The target was RHINO, from the melanogaster subgroup, with the sequence: GSTKPFGVNRGLDLDKILHCYQMNDDLFMFVTWKGCSSIDAVHINDIKEAYPLQIIKYFESLRIIVPKGSGSGSGSGS

The starting antibody Fv, numbered sequentially along its heavy (H:) and light (L:) chains, was: VH: DVQLQESGPGLVKPSQSLSLTCSVTGYSITSGDYWSWIRQFPGNKLEWMGYISYDGSTDFNPSLKSRFSITRDTSKNQFFLKLNSVTTEDTATYYCTRLDISTLLLDFWGQGTSVTVSS VL: DIQLTQTTSSLSASLGDRVTISCRASQDIYKILNWYQQKPDGTVKLLIYYASSLQSGVPSRFTASGSGRDYSLAISNLEQEDIATYFCQQMIQDPTTFGGGTKLEIK

Predicted complex (target, then binder):
Amino acid sequence: GSTKPFGVNRGLDLDKILHCYQMNDDLFMFVTWKGCSSIDAVHINDIKEAYPLQIIKYFESLRIIVPKGSGSGSGSGS
Amino acid sequence: DVQLQESGPGLVKPSQSLSLTCSVTGYSITSGDYWSWIRQFPGNKLEWMGYISYDGSTDFNPSLKSRFSITRDTSKNQFFLKLNSVTTEDTATYYCTRLDISTLLLDFWGQGTSVTVSS
Amino acid sequence: DIQLTQTTSSLSASLGDRVTISCRASQDIYKILNWYQQKPDGTVKLLIYYASSLQSGVPSRFTASGSGRDYSLAISNLEQEDIATYFCQQMIQDPTTFGGGTKLEIK
Repeated sequence: GSTKPFGVNRGLDLDKILHCYQMNDDLFMFVTWKGCSSIDAVHINDIKEAYPLQIIKYFESLRIIVPKGSGSGSGSGS
Repeated sequence: DVQLQESGPGLVKPSQSLSLTCSVTGYSITSGDYWSWIRQFPGNKLEWMGYISYDGSTDFNPSLKSRFSITRDTSKNQFFLKLNSVTTEDTATYYCTRLDISTLLLDFWGQGTSVTVSS
Repeated sequence: DIQLTQTTSSLSASLGDRVTISCRASQDIYKILNWYQQKPDGTVKLLIYYASSLQSGVPSRFTASGSGRDYSLAISNLEQEDIATYFCQQMIQDPTTFGGGTKLEIK
């Protein structure tokens, strides 16, 4: 049974996006909620209209972490 | 109640194909979720093999390459694995499972069926 | 692929004991780690999801915690039905992978 709400049905504000996971055309975010220690997997379509800036910041953070001098570069070939 | 049950031969000769069926009751495999095969080798190692989604799209563990496919028969509410060119290294217990798309959890597992690949 | 290591492959304990089973990931997995119980007859069920959440129908004597790369499952007040092998699983990237399992026996 599902007597407890989960995901957006908790009625809580988004806290953090921890990681994303893609299955074919389905993109999920693993998230935490303010006031709750639980982690949920939510489909991006369930949160993209309410939290577009947090989603953008999440994806930007993946690129910002590239260390200086790691330009061991692209293996251009073929 | 969602229930899954594996069926198929318990013994397969090397170089032949292994075919298994997962029969699902209590939920339509086209209504949602992803339907997966996982195997357990002697020594307990578990390996995710692949899935077929509610819309019929598939994805497979790269370790299985082109040997492995998953199909389904939606009228029977069944999905199938086929593993070609088996060797003794494919000896394992095979499980079918449901990945609940609303939680991304493997929440229902079949009973498991033992398959030995031997001459 | 992300490797999950359960360094203890088997352990033995007495009824009523508390045991702890560890799982270490080869990289940060952001608490996206699940625990499964496999009974001696081969049946498998989900116990704990996303590091610490208890699946419906699982006794509260099962608890779990962890972050980063280090995770643990604890079983309090051991009962006979807890004889099983316990596996961790990461779900942050394909392929999803499992730990090697920890077999619990009651002496």

All structures were computer models, and all effects on binding were predicted from them rather than measured.

The first step combined H:Y34->W, H:S102->R and L:D94->F. H:Y34 had packed on the target's M23 and hydrogen-bonded to its backbone and to D26, H:S102 had rested on F6, and L:D94 had packed against and hydrogen-bonded to Y21 (unprefixed residues are the target's). Predicted binding dropped sharply, and no reliable pose emerged. Enlarging these side chains while removing hydrogen-bonding groups may have spoiled the fit. The starting design remained the incumbent.

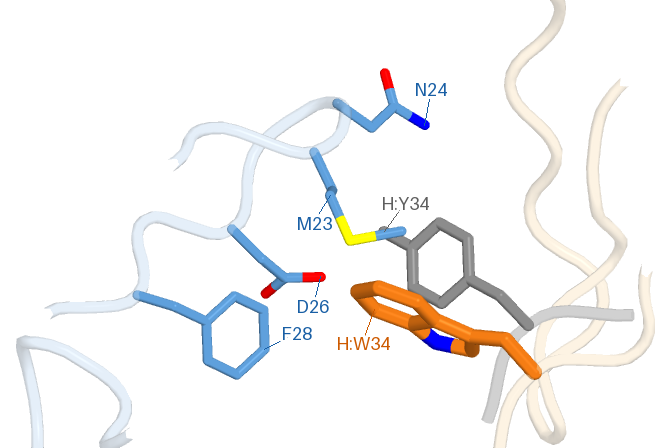
H:Y34->W near M23, N24, D26 and F28, with the old side chain in gray, the new one in orange and target residues in blue. Here and below, any dashes link polar atoms that lie close in one sampled model; the description keeps to bonds found in a majority of the models.

Next came H:D55->K, H:D59->N and L:I32->W. H:D55 had no stable contact, H:D59 grazed N24, and L:I32 lay on F30. As a result of these mutations, predicted affinity increased, and the variant became the incumbent. L:W32 covered F30, D40 and A41 and hydrogen-bonded to the I39 backbone, H:K55 packed on D25, and H:N59 still only grazed N24. A broader aromatic surface and a positive charge beside an acidic loop could both have helped.

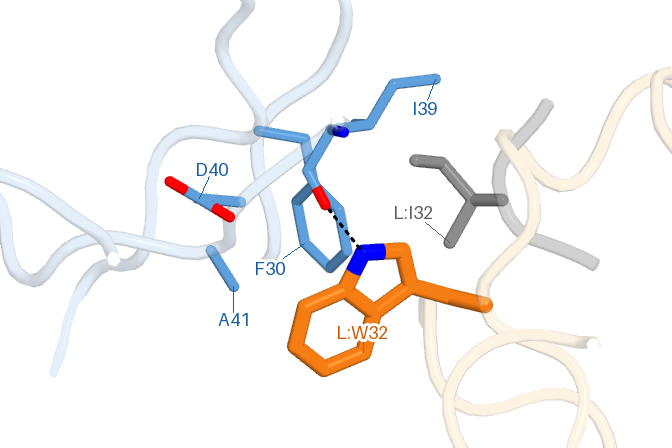
L:I32->W with F30, I39, D40 and A41.

The third step made H:L104->F alone, at a CDR-H3 leucine then packed on F28. With phenylalanine in place, modelled binding fell. The ring reached Y21, M23, F28, F30 and A41, but the pose shifted, and H:Y34 lost its packing on M23 and its bonds to the D25 and D26 backbone. The extra bulk apparently came at the expense of neighboring interactions.

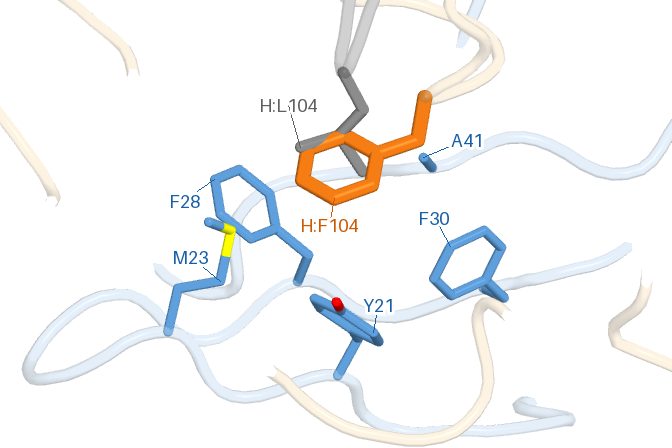
H:L104->F among Y21, M23, F28, F30 and A41.

The fourth step introduced H:Y34->H, H:S57->Y and H:S102->I. In the incumbent, H:Y34 packed on M23 and hydrogen-bonded to D25 and D26, H:S57 bonded to N24 and D25, and H:S102 had no persistent partner. The combination was predicted to strongly disfavor complex formation, and the variant could not be placed with confidence. Histidine may have been too short to replace tyrosine's bonds, or the new tyrosine too large beside N24.

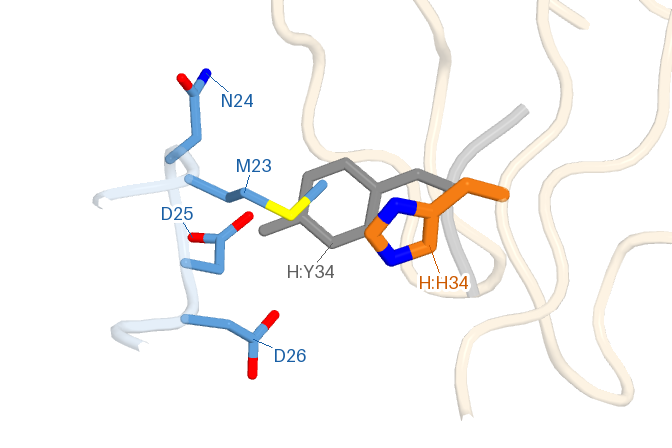
H:Y34->H, laid onto the earlier pose, near M23, N24, D25 and D26.

H:Y51->D, H:Y54->R and L:D94->R were then tried together, replacing residues that respectively packed on M23, hydrogen-bonded to D26, and both packed on and bonded to Y21. Binding dropped steeply, per the model, again without a dependable pose. Charged groups in place of CDR-H2 aromatics, together with a charge reversal at Y21, plausibly disrupted both chains' contacts at once.

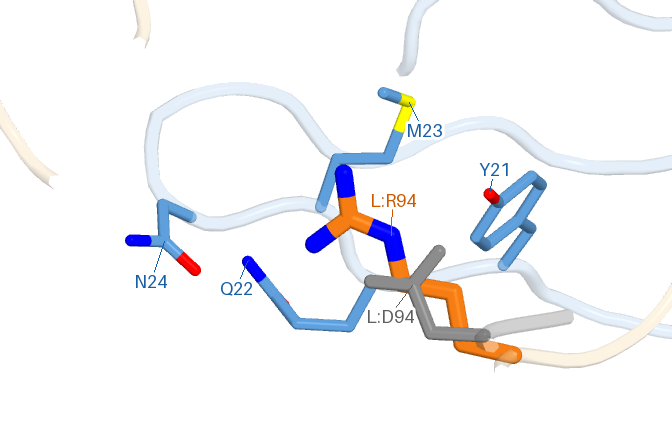
L:D94->R, superimposed on the earlier pose, beside Y21, Q22, M23 and N24.

The sixth step comprised H:S102->F, L:Y30->F and L:I92->L. H:S102 lacked a steady contact, L:Y30 lay against L18, H19 and I39, and L:I92 packed on H19 and F30, with a backbone hydrogen bond to H19. Computed affinity decreased as a result. In a shifted pose, H:F102 packed on S2 and F6 and bonded backbone to backbone with A41, while L:L92 kept only H19. L:F30 had no lasting contact, and H:Y34 left M23. The gains near the target's N-terminus seemed not to repay these losses.

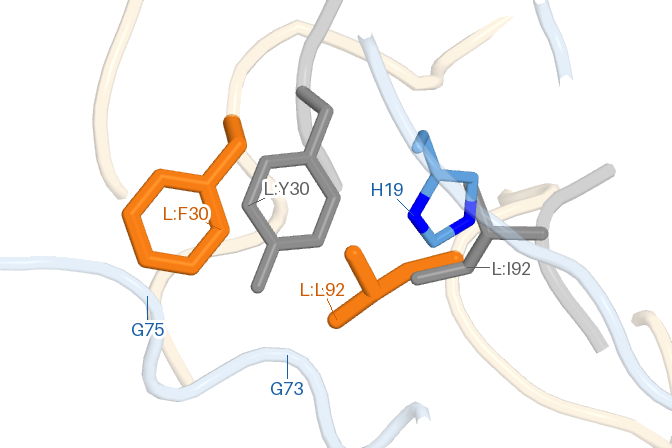
L:I92->L and L:Y30->F with H19, G73 and G75, the old binder laid onto the new pose.

The seventh step made H:T58->N, H:L99->W and L:W32->H. H:T58 had bonded through its backbone to N24, H:L99 had packed on M23, and L:W32 had spanned F30 and I39 to A41. With these in place, predicted binding fell. The pose moved, leaving H:N58 at the fringe of N24, H:W99 still on M23, and L:H32 on H19 and F30. The smaller, more polar ring may have covered this surface less well, though its effect was not isolated.

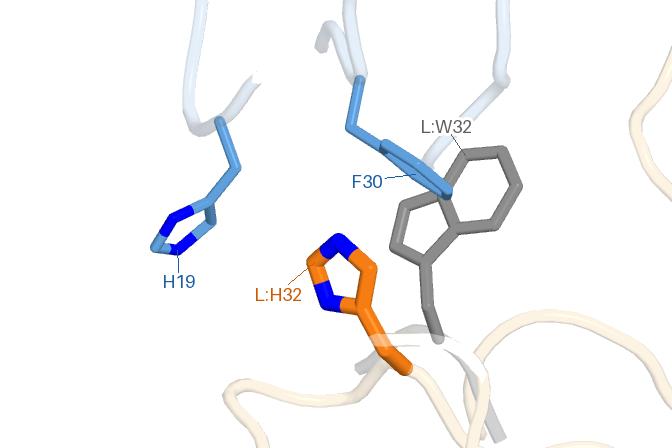
L:W32->H with H19 and F30, the old binder laid onto the new pose.

H:S53->D, H:I101->V and L:K31->I followed. H:S53 had hydrogen-bonded to D25, H:I101 had packed on M23, D26 and F28, and L:K31 had brushed S37. The set was predicted to favor complex formation and was carried forward. H:D53 bonded to N24, H:V101 retained F28, and L:I31 grazed I39. The binder also resettled: H:K55 left D25, H:Y34 regained the M23 backbone, and H:L104 lay across Y21, M23, F28 and F30. The gain may have come from this overall seating, and no single mutation could be credited.

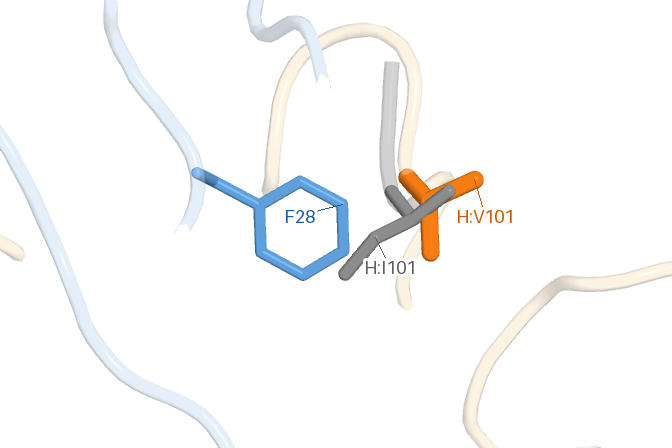
H:I101->V beside F28, the old binder laid onto the new pose.

The ninth step tried H:L104->P, at the leucine now spanning Y21, M23, F28 and F30. Modelled binding dropped markedly. Proline touched only M23, and the backbone bond between H:S102 and A41 disappeared, as did the packing of L:M91 on F30. Proline probably both fell short of the aromatic residues and constrained the loop's backbone.

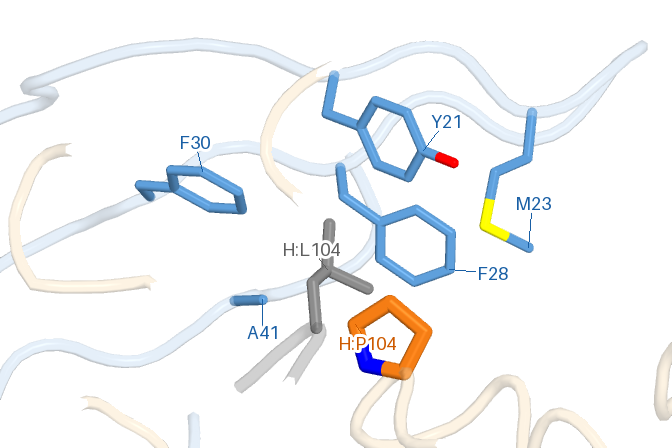
H:L104->P with Y21, M23, F28, F30 and A41.

The tenth step joined L:W32->I, L:I92->V and L:Q93->E. In the incumbent, L:W32 packed on L18, H19 and F30, L:I92 packed on H19 and bonded to it through the backbone, and L:Q93 skimmed Y21. These mutations decreased predicted affinity. L:V92 and L:E93 behaved like their predecessors, whereas L:I32 no longer reached L18, and the bond from H:S102 to A41 was lost. The contacts pointed to the missing tryptophan as the likeliest cause.

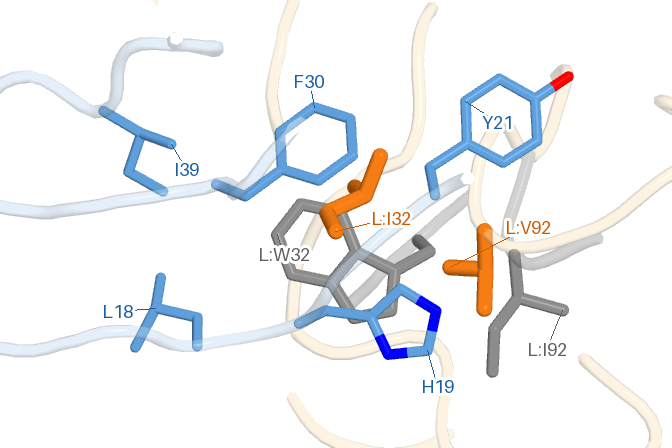
L:W32->I and L:I92->V near L18, H19, Y21, F30 and I39.

Then came H:Y34->F, H:Y51->L and H:L104->D. The tyrosines had both packed on M23 and hydrogen-bonded within the M23 to D26 stretch, and the leucine had lain on Y21, M23, F28 and F30. With these mutations in place, computed binding fell heavily, and no credible pose was found. Burying a carboxylate in a hydrophobic patch is generally costly, and losing the tyrosine hydroxyls may have added to the penalty.

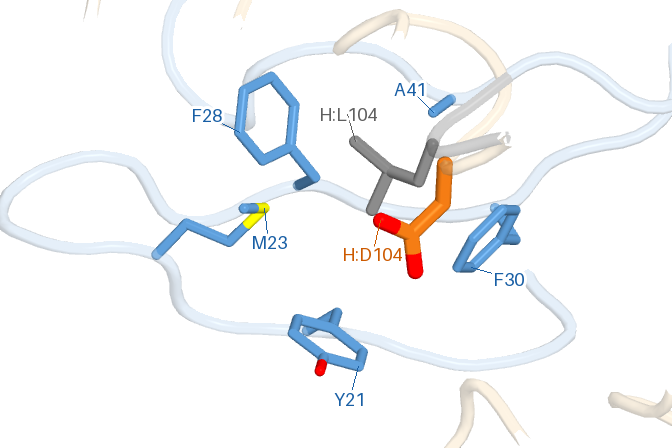
H:L104->D, laid onto the earlier pose, among Y21, M23, F28, F30 and A41.

The twelfth step made L:W32->I by itself, replacing the ring that lay on L18, H19 and F30. This was predicted to strongly disfavor complex formation. Isoleucine retained only F30, H:L104 lost M23, and H:S102 lost its bond to A41. Tryptophan thus appeared both to supply surface and to support the placement of CDR-H3. The loss exceeded that of the tenth step, suggesting that the accompanying mutations there had partly compensated, perhaps by keeping L:I32 on H19.

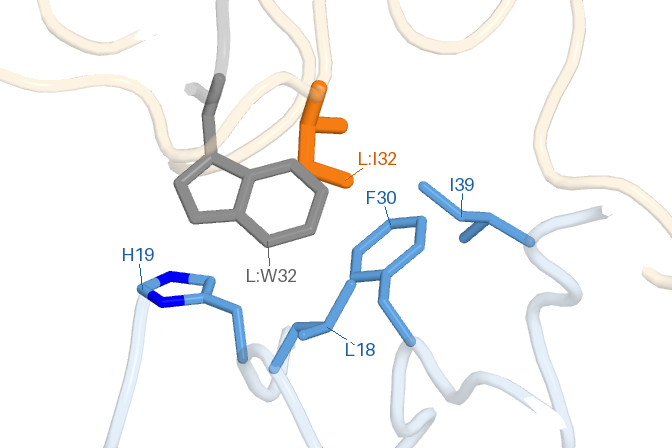
L:W32->I with L18, H19, F30 and I39.

H:T58->N, L:I92->L and L:D94->N were tried next. H:T58 only grazed N24, L:I92 engaged H19, and L:D94 packed on Y21 and hydrogen-bonded to it through both backbone and side chain. Binding held about steady, per the model, and the incumbent was retained. Each new residue reproduced the old contacts, suggesting that position L:94 depended more on a compact hydrogen-bonding group than on negative charge.

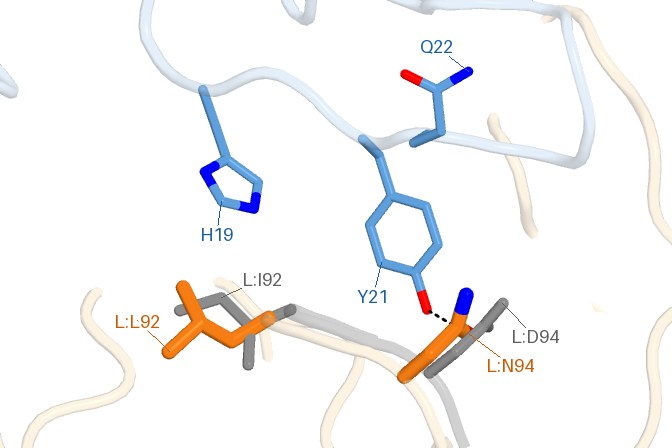
L:D94->N and L:I92->L beside H19, Y21 and Q22.

The fourteenth step made H:S102->T, where serine packed on F6 and bonded backbone to backbone with A41. As a result, predicted affinity increased, and this variant became the incumbent. The contacts were unchanged and so did not explain the gain. Threonine's added methyl group may have fitted F6 more closely or steadied the backbone, without the bulk of the residues tried there earlier.

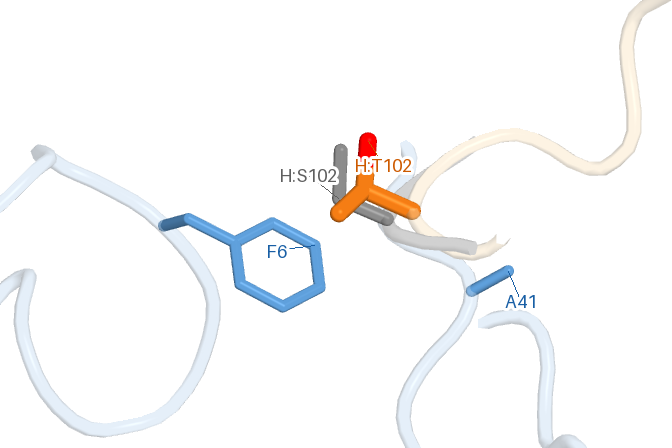
H:S102->T with F6 and A41.

The following step combined H:S57->E, H:L99->W and L:M91->I. H:S57 had bonded through its backbone to N24, H:L99 had packed on M23, and L:M91 had packed on F30. With these in place, modelled binding fell. H:E57 kept its bond but brought a negative charge close to D25, H:W99 stayed on M23, and L:I91 left F30, only brushing H19 and Y21. L:D94 also lost its hydrogen bonds to Y21. Charge repulsion and poorer packing were both plausible causes.

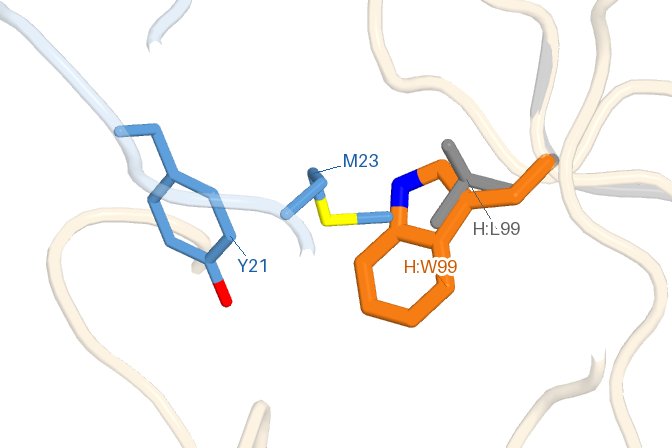
H:L99->W near Y21 and M23.

The sixteenth step returned to H:L104->F, with the leucine now seated on Y21, M23, F28 and F30. The mutation was predicted to disfavor complex formation. Phenylalanine kept those partners and added A41, but L:Y50 lost contact with F30. As in the third step, the larger side chain seemed to unsettle its neighbors.

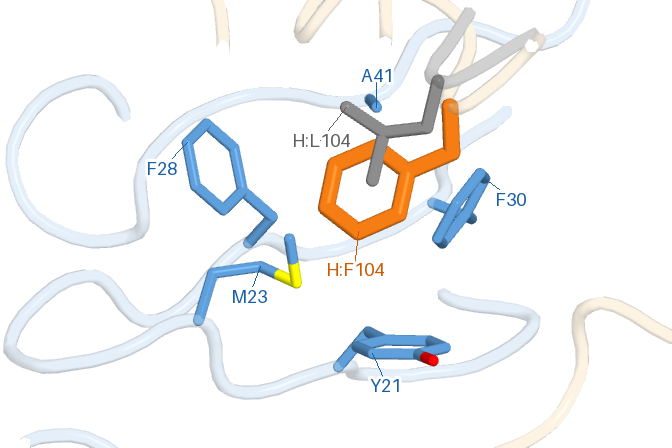
H:L104->F against Y21, M23, F28, F30 and A41.

The best design was therefore that of the fourteenth step, which had a confidently modelled interface and was predicted to bind far better than the start. It carried H:S53->D, H:D55->K, H:D59->N, H:I101->V, H:S102->T, L:K31->I and L:I32->W, giving the sequence: VH: DVQLQESGPGLVKPSQSLSLTCSVTGYSITSGDYWSWIRQFPGNKLEWMGYIDYKGSTNFNPSLKSRFSITRDTSKNQFFLKLNSVTTEDTATYYCTRLDVTTLLLDFWGQGTSVTVSS VL: DIQLTQTTSSLSASLGDRVTISCRASQDIYIWLNWYQQKPDGTVKLLIYYASSLQSGVPSRFTASGSGRDYSLAISNLEQEDIATYFCQQMIQDPTTFGGGTKLEIK

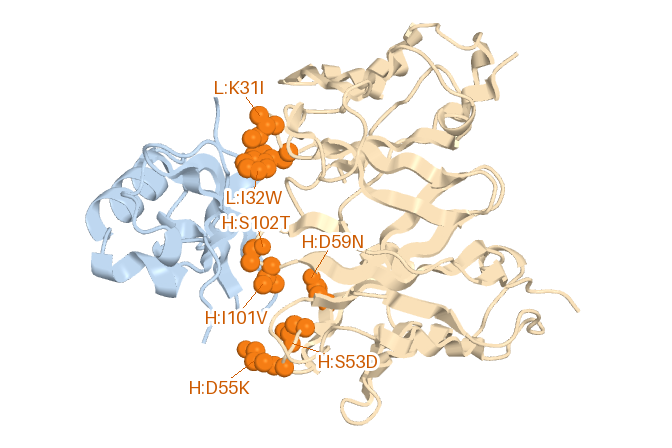
The final complex, with the target in pale blue, the binder in pale orange and side chains that differ from the start as orange spheres.

Overall, the predictions favored closely fitted hydrophobic side chains on the strand surface formed by Y21, M23, F28 and F30. The clearest preferences, each tested by single mutations, were for leucine at H:104 across that surface, a broad tryptophan at L:32 over L18, H19 and F30, and a compact threonine at H:102 beside F6 and A41. H:L99, H:V101, L:Y50 and L:M91 completed the packing.

Around this core, the models favored hydrogen-bonding partners: tyrosines at H:34, H:51 and H:54 along M23 to D26, small polar residues at H:53 and H:57 by N24, and aspartate or asparagine at L:94 against Y21. Isoleucine or leucine served at L:92 against H19. These preferences were less certain because they rested on combined mutations. The predictions argued against phenylalanine or proline at H:104 and a smaller residue at L:32 and, more tentatively, against charge in the hydrophobic patch, glutamate at H:57 near D25, large residues at H:99, H:102 or L:94, and removal of the heavy-chain tyrosines.